# Substitutions in a minibinder against a DUF7344 protein

The target is a DUF7344 domain-containing protein from Halobacteriales.

Target sequence: MVSDNAAGSSSGAPGWVVGGTADDDVEHPGGSIPLSTGTVCELISNARRRAVIEHVATLDADEDVGMGDLARTIAGEEHDIPPATVSAEQRKTVYVSLLQNHLPKLDAANVVAWNDRSGMVAHGECVGSLAALVESIDRACDPDGG

Starting binder sequence: SLKRELKAARKKLQHIVRTDPNIPPPDRIFAKALVRFSKLFEKLVAEHERAKAARGEVTEEDKEMDRDLNGFMRKLIKAMRNQIKKITQ

A model of the two together, with the target as the first chain:
Amino acid sequence: MVSDNAAGSSSGAPGWVVGGTADDDVEHPGGSIPLSTGTVCELISNARRRAVIEHVATLDADEDVGMGDLARTIAGEEHDIPPATVSAEQRKTVYVSLLQNHLPKLDAANVVAWNDRSGMVAHGECVGSLAALVESIDRACDPDGG
Amino acid sequence: SLKRELKAARKKLQHIVRTDPNIPPPDRIFAKALVRFSKLFEKLVAEHERAKAARGEVTEEDKEMDRDLNGFMRKLIKAMRNQIKKITQ
């Protein structure tokens, strides 16, 4: 007896490796994602966009996070320091890039839902699938879970 | 170059997946996904390079994209090399 969706295996396997693709020989990386592969590749090529995807994916369905908090967390990761020790300048550099570049792209692709008036960011339709993809690649890069 | 390393890693992993019947299913599924994703990423890189060549100039946006693409190529190469090691140990 096998549950197709039991599957801690499914959650351990990349979400983008789903049999929703039309091509028998190749599983589209975004097979359960309503985005072209080219769009997926462009979105996840940037480290700050990957960080946003991963952090937003950890939120509960009705939860959101502010751009300032995202920027602080990402700046801490970039400098390998605790978020609490991130300087205002380090945070601002990240914040501006999120505002002007990364959040517009992620929101337009429905990866996140960004309210540009309030500065709050929540789940978009695709964030879980893209987070699974990014996590799978990161895990392969550092099998000890780094 | 990173482009040559990426292609080499992808071809090696693809060959292993195609010829080794004993790969545990989760490892085979993931390896196939890495191969597919790497092929598409190689096309993205090639398209970006062609666009720069056609314009005849490299903008600041191009330089940022170059850094992004190079950084992610390193991640893909490492991921595929580690997967090769895992499968062939």

All structures and binding outcomes here are computational predictions, and none comes from an assay.

## Trial 1

What happens on changing the binder's Ala79 to Tyr, in helix 3?

Predicted binding is far weaker, so the starting design remains the incumbent. Ala79 rests against target Ala140, whereas the tyrosine variant has no reliable modelled placement. A large ring probably cannot fit where a methyl group sits.

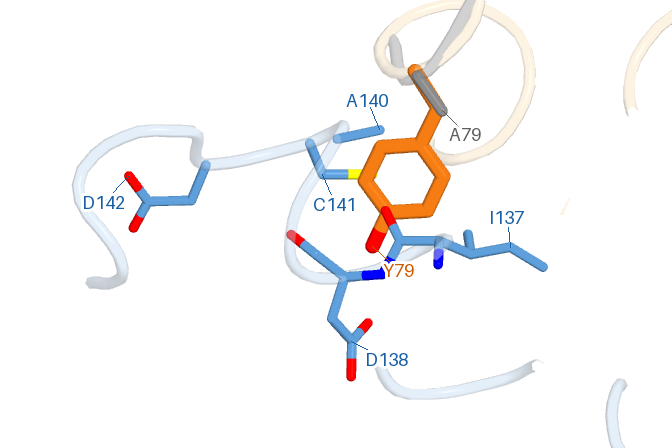
Ala79 to Tyr is overlaid on the earlier pose, with the old side chain gray, the new one orange, and target residues including Ile137, Ala140 and Cys141 blue. The close-ups each come from a single predicted structure, whose polar contacts are dashed; the discussion ignores those that don't recur across predictions.

## Trial 2

How does the binder fare with Arg36 to Leu in helix 2 and Asn82 to Tyr in helix 3?

The calculation strongly disfavors the pair, and both are dropped. Arg36 only grazes target Glu27, while Asn82 hydrogen-bonds to the backbone of target Ala140 and Cys141. The variant cannot be placed with confidence. Replacing that small amide with a bulky ring may be the cause, but the substitutions are not tested separately.

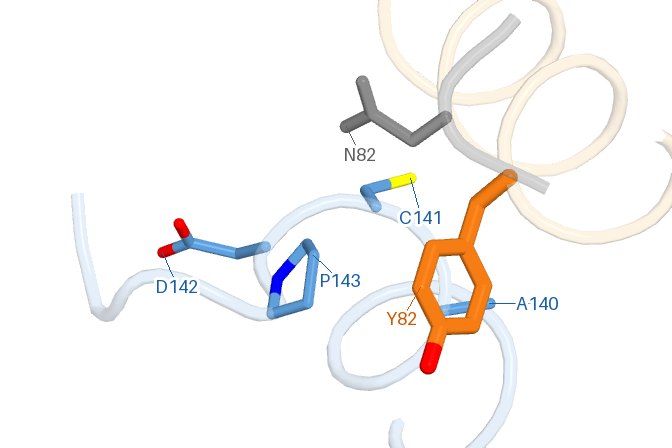
Asn82 to Tyr appears beside target Ala140, Cys141, Asp142 and Pro143.

## Trial 3

What follows from changing Phe37 to His in the binder's helix 2?

Predicted affinity is much lower, and the incumbent stands. Phe37 lies against a hydrophobic patch formed by target Pro29, Cys41, Ile44, Leu133 and Ile137. With histidine, no convincing bound arrangement emerges. Its ring nitrogens need polar partners, which this patch seems unable to supply.

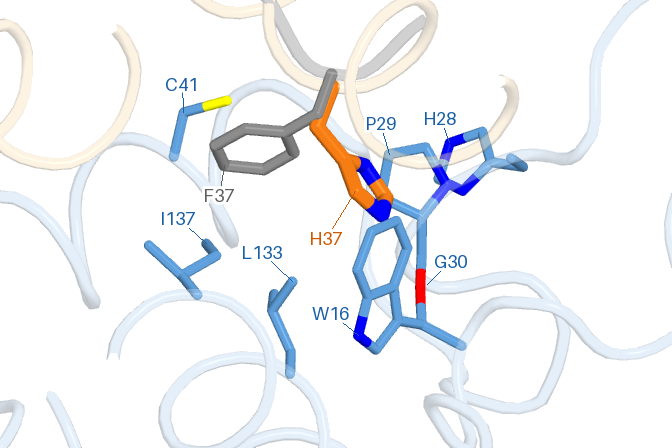
Phe37 to His is overlaid on the earlier pose near target Pro29, Cys41, Leu133 and Ile137.

## Trial 4

What is the effect of Phe30 to Leu, also in the binder's helix 2?

Predicted binding is about the same, and Phe30 stays. Its ring contacts target Pro14, Ser136 and Ala140, while leucine only brushes the latter two. The fuller aromatic contact appears dispensable, at least when another hydrophobic residue takes its place.

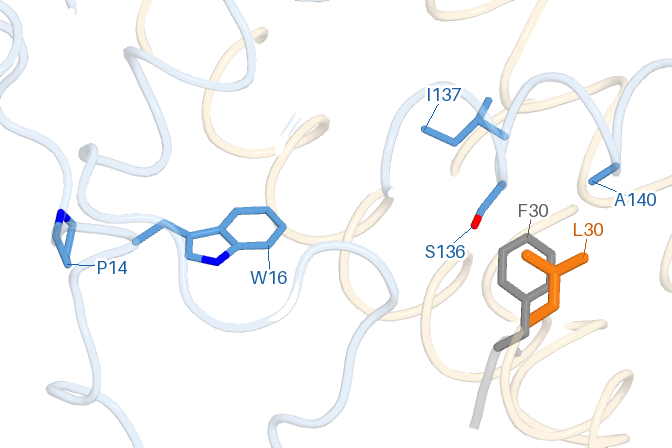
Phe30 to Leu is shown with target Pro14, Trp16, Ser136 and Ala140.

## Trial 5

How does the binder respond to Leu76 to Arg together with Ala79 to Val, both in helix 3?

It is predicted to bind far more weakly, so neither is kept. In the incumbent, Leu76 lightly touches target Ile137 and Ala79 meets target Ala140; the variant's placement is uncertain. A charge beside Ile137 could be costly, and valine could crowd Ala140, as tyrosine may in trial 1. Either or both might be responsible.

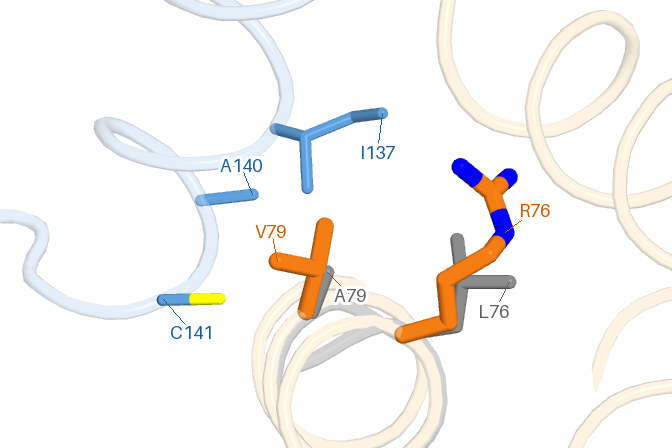
Leu76 to Arg and Ala79 to Val are overlaid on the earlier pose by target Ile137, Ala140 and Cys141.

## Trial 6

What does Leu40 to Glu do in the binder's helix 2?

Predicted binding is far stronger, and this variant becomes the incumbent. Leu40 contacts target Pro29 and Thr37, whereas Glu40 lies along target Thr37, Gly38 and Cys41. Elsewhere, binder Phe37 gains target Val40, while binder Asp68 and Ala79 lose their packing against target Ser45 and Ala140, respectively.

Glutamate can pack with its methylene groups while leaving its tip in water, which may suit this stretch of target helix better than a wholly nonpolar side chain. No salt bridge appears for Glu40, so the gain need not come from its charge.

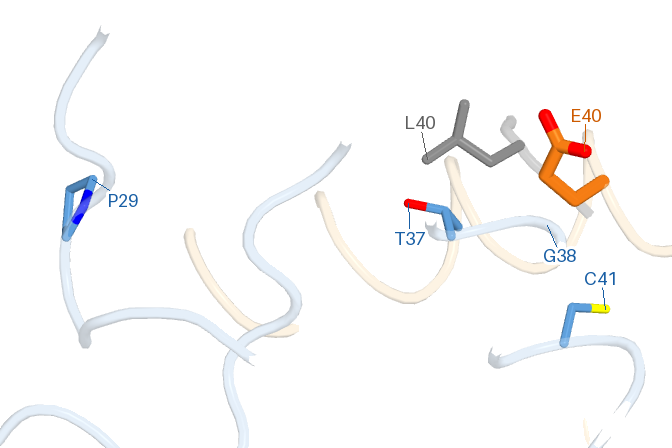
Leu40 to Glu is drawn with target Pro29, Thr37, Gly38 and Cys41.

## Trial 7

With Glu40 in place, what comes of changing the neighboring Phe41 to Leu?

Predicted affinity is higher, and Leu41 joins the incumbent. Phe41 contacts target Cys41 and Ser45, and leucine retains only Cys41. Binder Phe30 and Leu76 both gain packing against target Ile137, although binder Arg36 loses a hydrogen bond to the backbone of target Val18. The smaller side chain may let both helices settle more closely against the target.

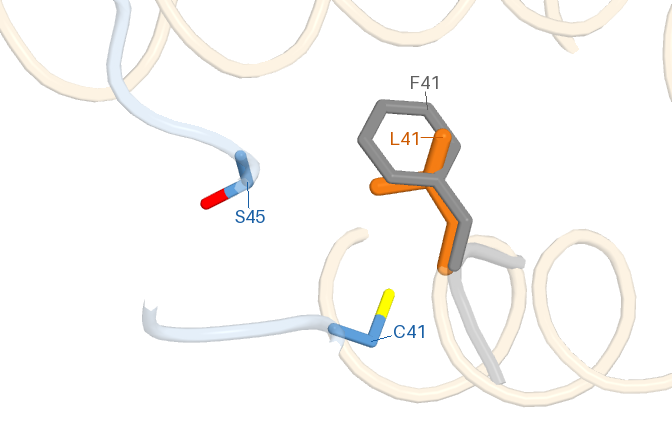
Phe41 to Leu is seen next to target Cys41 and Ser45.

## Trial 8

How does Pro26 to Glu, in the binder's helix 2, compare with the incumbent?

The calculation has no clear preference, so Pro26 remains. Proline skims target Ser9, and glutamate rests against target Gly12. Both target residues lie in a stretch rich in glycine and serine, which may be too flexible to reward the contact.

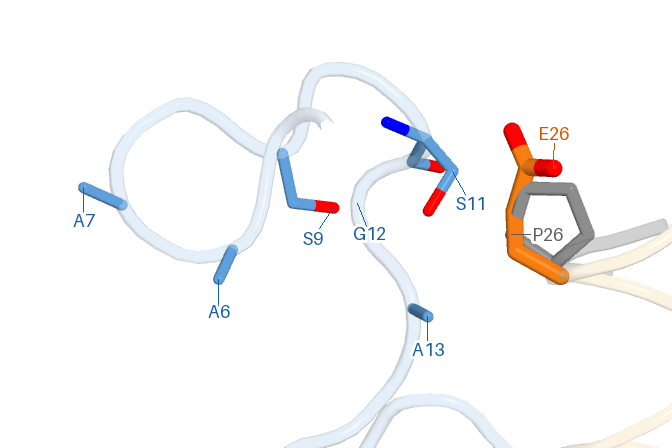
Pro26 to Glu is shown near target Ser9, Ser11, Gly12 and Ala13.

## Trial 9

What results from Ile29 to Ala in the same binder helix?

Predicted affinity is essentially unchanged, and Ile29 is retained. Isoleucine leans on target Pro14, while alanine makes only glancing contact with target Trp16. Packing from this position against the target loop seems to contribute little.

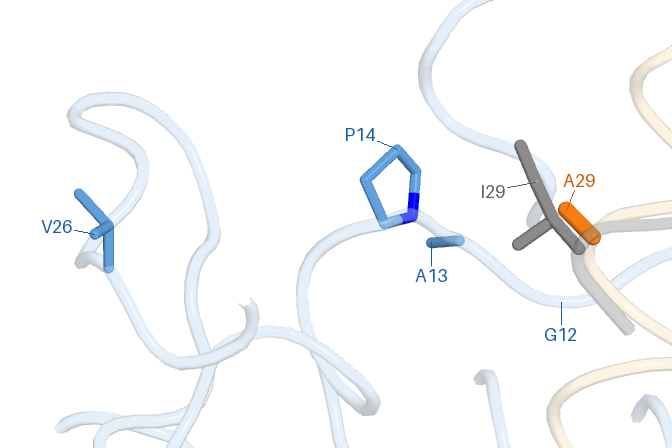
Ile29 to Ala appears with target Gly12, Ala13, Pro14 and Val26.

## Trial 10

What is predicted for Asp68 to Tyr in the binder's helix 3?

The variant is predicted to bind much more weakly and is set aside. Asp68 both touches and hydrogen-bonds to target Asn46, but tyrosine yields no dependable model of the complex. This site probably suits a short polar group and lacks room for a ring.

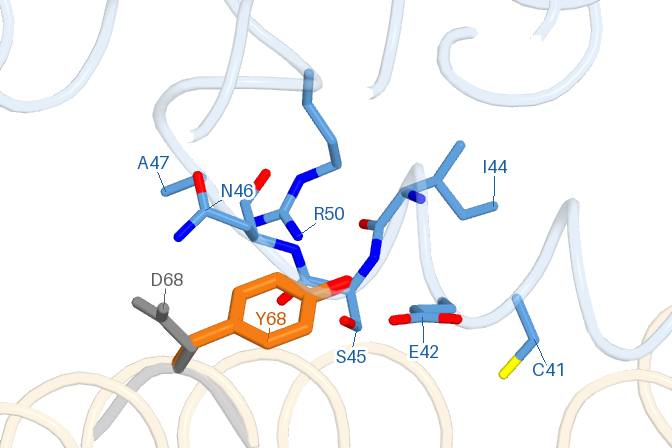
Asp68 to Tyr is overlaid on the earlier pose among target Ser45, Asn46, Ala47 and Arg50.

## Trial 11

Does Lys78 to Arg, farther along the binder's helix 3, alter the prediction?

Predicted binding holds roughly level, and Lys78 stays. Both side chains contact target Cys141, but arginine lacks lysine's hydrogen bond to that residue's backbone. The bond therefore looks nonessential when a long, positively charged side chain remains.

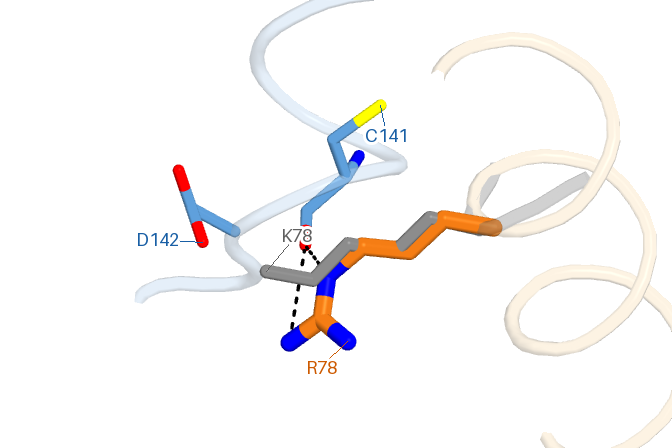
Lys78 to Arg is drawn beside target Cys141 and Asp142.

## Trial 12

What happens when the binder combines Phe37 to Leu in helix 2 with Asp68 to Asn in helix 3?

It is predicted to bind more tightly, and both substitutions enter the incumbent. Phe37 contacts target Val18, Thr37, Val40, Cys41 and Leu133, of which leucine keeps Cys41 and Leu133. Asn68 still touches target Asn46, but its hydrogen bond goes to the backbone of target Ala47 instead. Binder Asn82 loses its bond to the backbone of target Cys141.

Leucine preserves hydrophobic character, and asparagine stays short and polar while adding a hydrogen-bond donor. That may be why they fit where histidine and tyrosine do not, though neither can be credited alone.

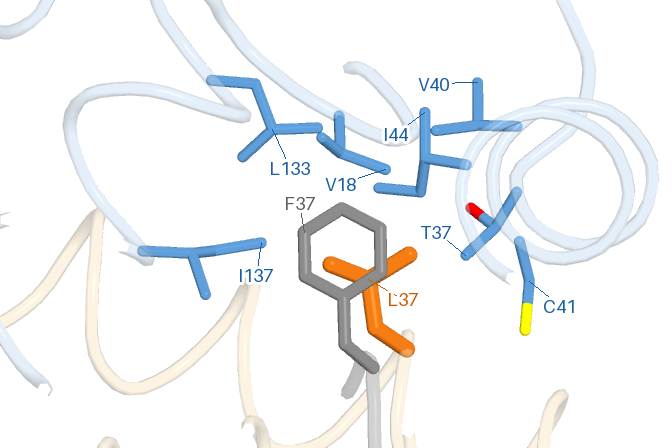
Phe37 to Leu is shown among target Val18, Thr37, Val40, Cys41 and Leu133.

## Trial 13

How does the binder fare with Glu40 to His in helix 2 plus Leu69 to Tyr in helix 3?

Predicted affinity is similar, and the incumbent is unchanged. His40 meets the same target residues as glutamate: Thr37, Gly38 and Cys41. Tyr69 makes fuller contact with target Ser45 than leucine does, and binder Leu44 gains target Cys41. Position 40 may thus need polarity and fit more than negative charge, although the substitutions could be offsetting each other.

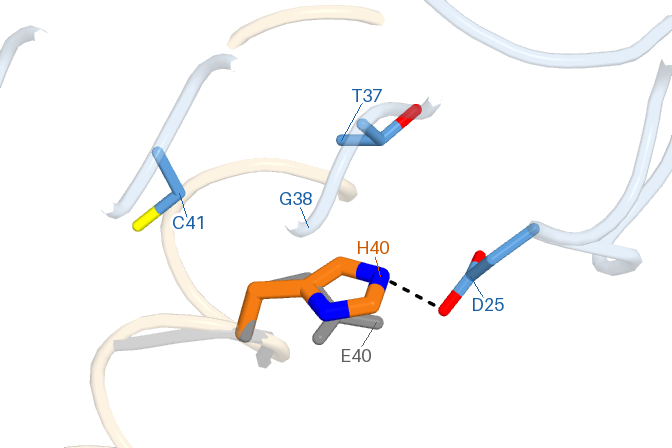
Glu40 to His appears near target Asp25, Thr37, Gly38 and Cys41.

## Trial 14

What is the effect of Arg36 to Lys in the binder's helix 2?

The variant is predicted to bind about as tightly, and Arg36 is kept. In the current incumbent, arginine hydrogen-bonds to the backbone of target Val18, and lysine does likewise, suggesting that either donor serves. Binder Ile29 loses contact with target Pro14 at no evident cost, consistent with trial 9.

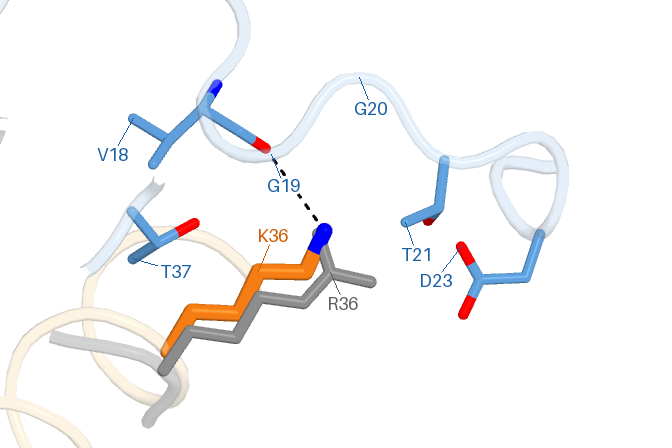
Arg36 to Lys is drawn with target Val18, Gly19, Gly20 and Thr21.

## Trial 15

What follows from Leu37 to Ala at the next binder position?

Predicted binding is far weaker, so Leu37 stays. Leucine reaches target Cys41 and Leu133, whereas alanine contacts only target Trp16. Binder Phe30 and Ala33 lose Trp16, and binder Ile29 loses target Pro14. A new hydrogen bond from binder Glu40 to target Thr37 does not compensate. Alanine is probably too short to cover the hydrophobic patch as leucine or phenylalanine can.

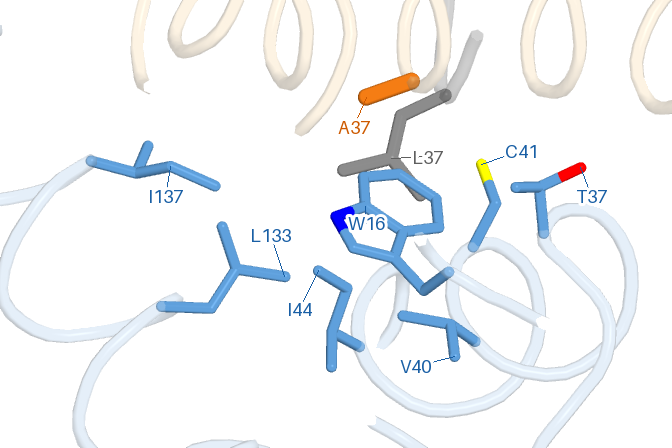
Leu37 to Ala is seen with target Trp16, Cys41, Ile44 and Leu133.

## Trial 16

What comes of pairing Arg36 to Lys in the binder's helix 2 with Leu69 to Gly in its helix 3?

The pair is neither clearly favored nor disfavored by the calculation, and the incumbent stands. Lys36 here only brushes target Val18 and Thr37, without arginine's backbone hydrogen bond. Gly69 gives up leucine's faint contact with target Ser45, while binder Leu44 gains target Cys41. Neither lost interaction appears central.

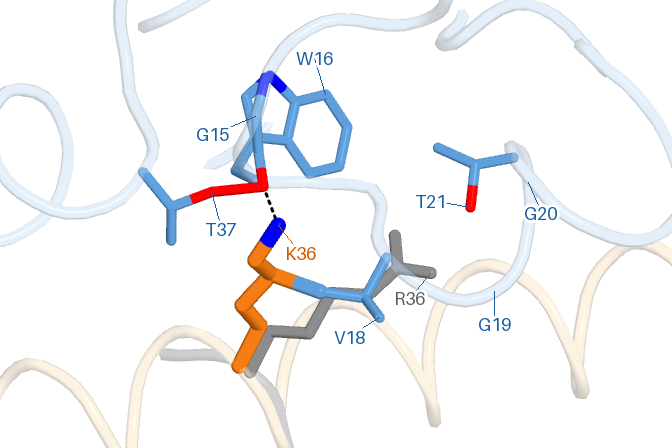
Arg36 to Lys is shown near target Trp16, Val18, Gly19 and Thr37.

## The best design and what the predictions favor

The best design is the incumbent from trial 12, carrying Phe37 to Leu, Leu40 to Glu, Phe41 to Leu and Asp68 to Asn. Its predicted binding is far stronger than that of the start, and its interface is modelled with confidence.

Final binder sequence: SLKRELKAARKKLQHIVRTDPNIPPPDRIFAKALVRLSKELEKLVAEHERAKAARGEVTEEDKEMDRNLNGFMRKLIKAMRNQIKKITQ

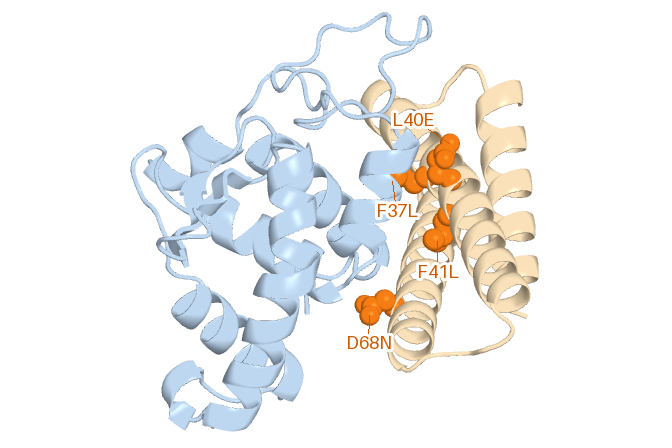
The whole final complex shows the target in pale blue, the binder in pale orange, and side chains that differ from the start as orange spheres.

On binder helix 2, the predictions favor a substantial hydrophobic side chain at 37 against target Cys41 and Leu133, and leucine over phenylalanine at 41. At 40 they favor a polar residue, such as glutamate, that can lie along target Thr37, Gly38 and Cys41.

On helix 3, they favor a short hydrogen-bonding residue at 68, alanine at 79 and, less certainly, keeping Leu76 and Asn82. Binder Phe72 contacts target Ile44 and Ser45, and binder Lys75 forms a salt bridge with target Asp138, though neither is varied.

Binder positions 26, 29, 30, 69 and 78 tolerate the substitutions tried, and 36 accepts lysine. The predictions argue against histidine or alanine at 37, tyrosine at 68 or 79, and the pairings of Arg76 with Val79 and Leu36 with Tyr82.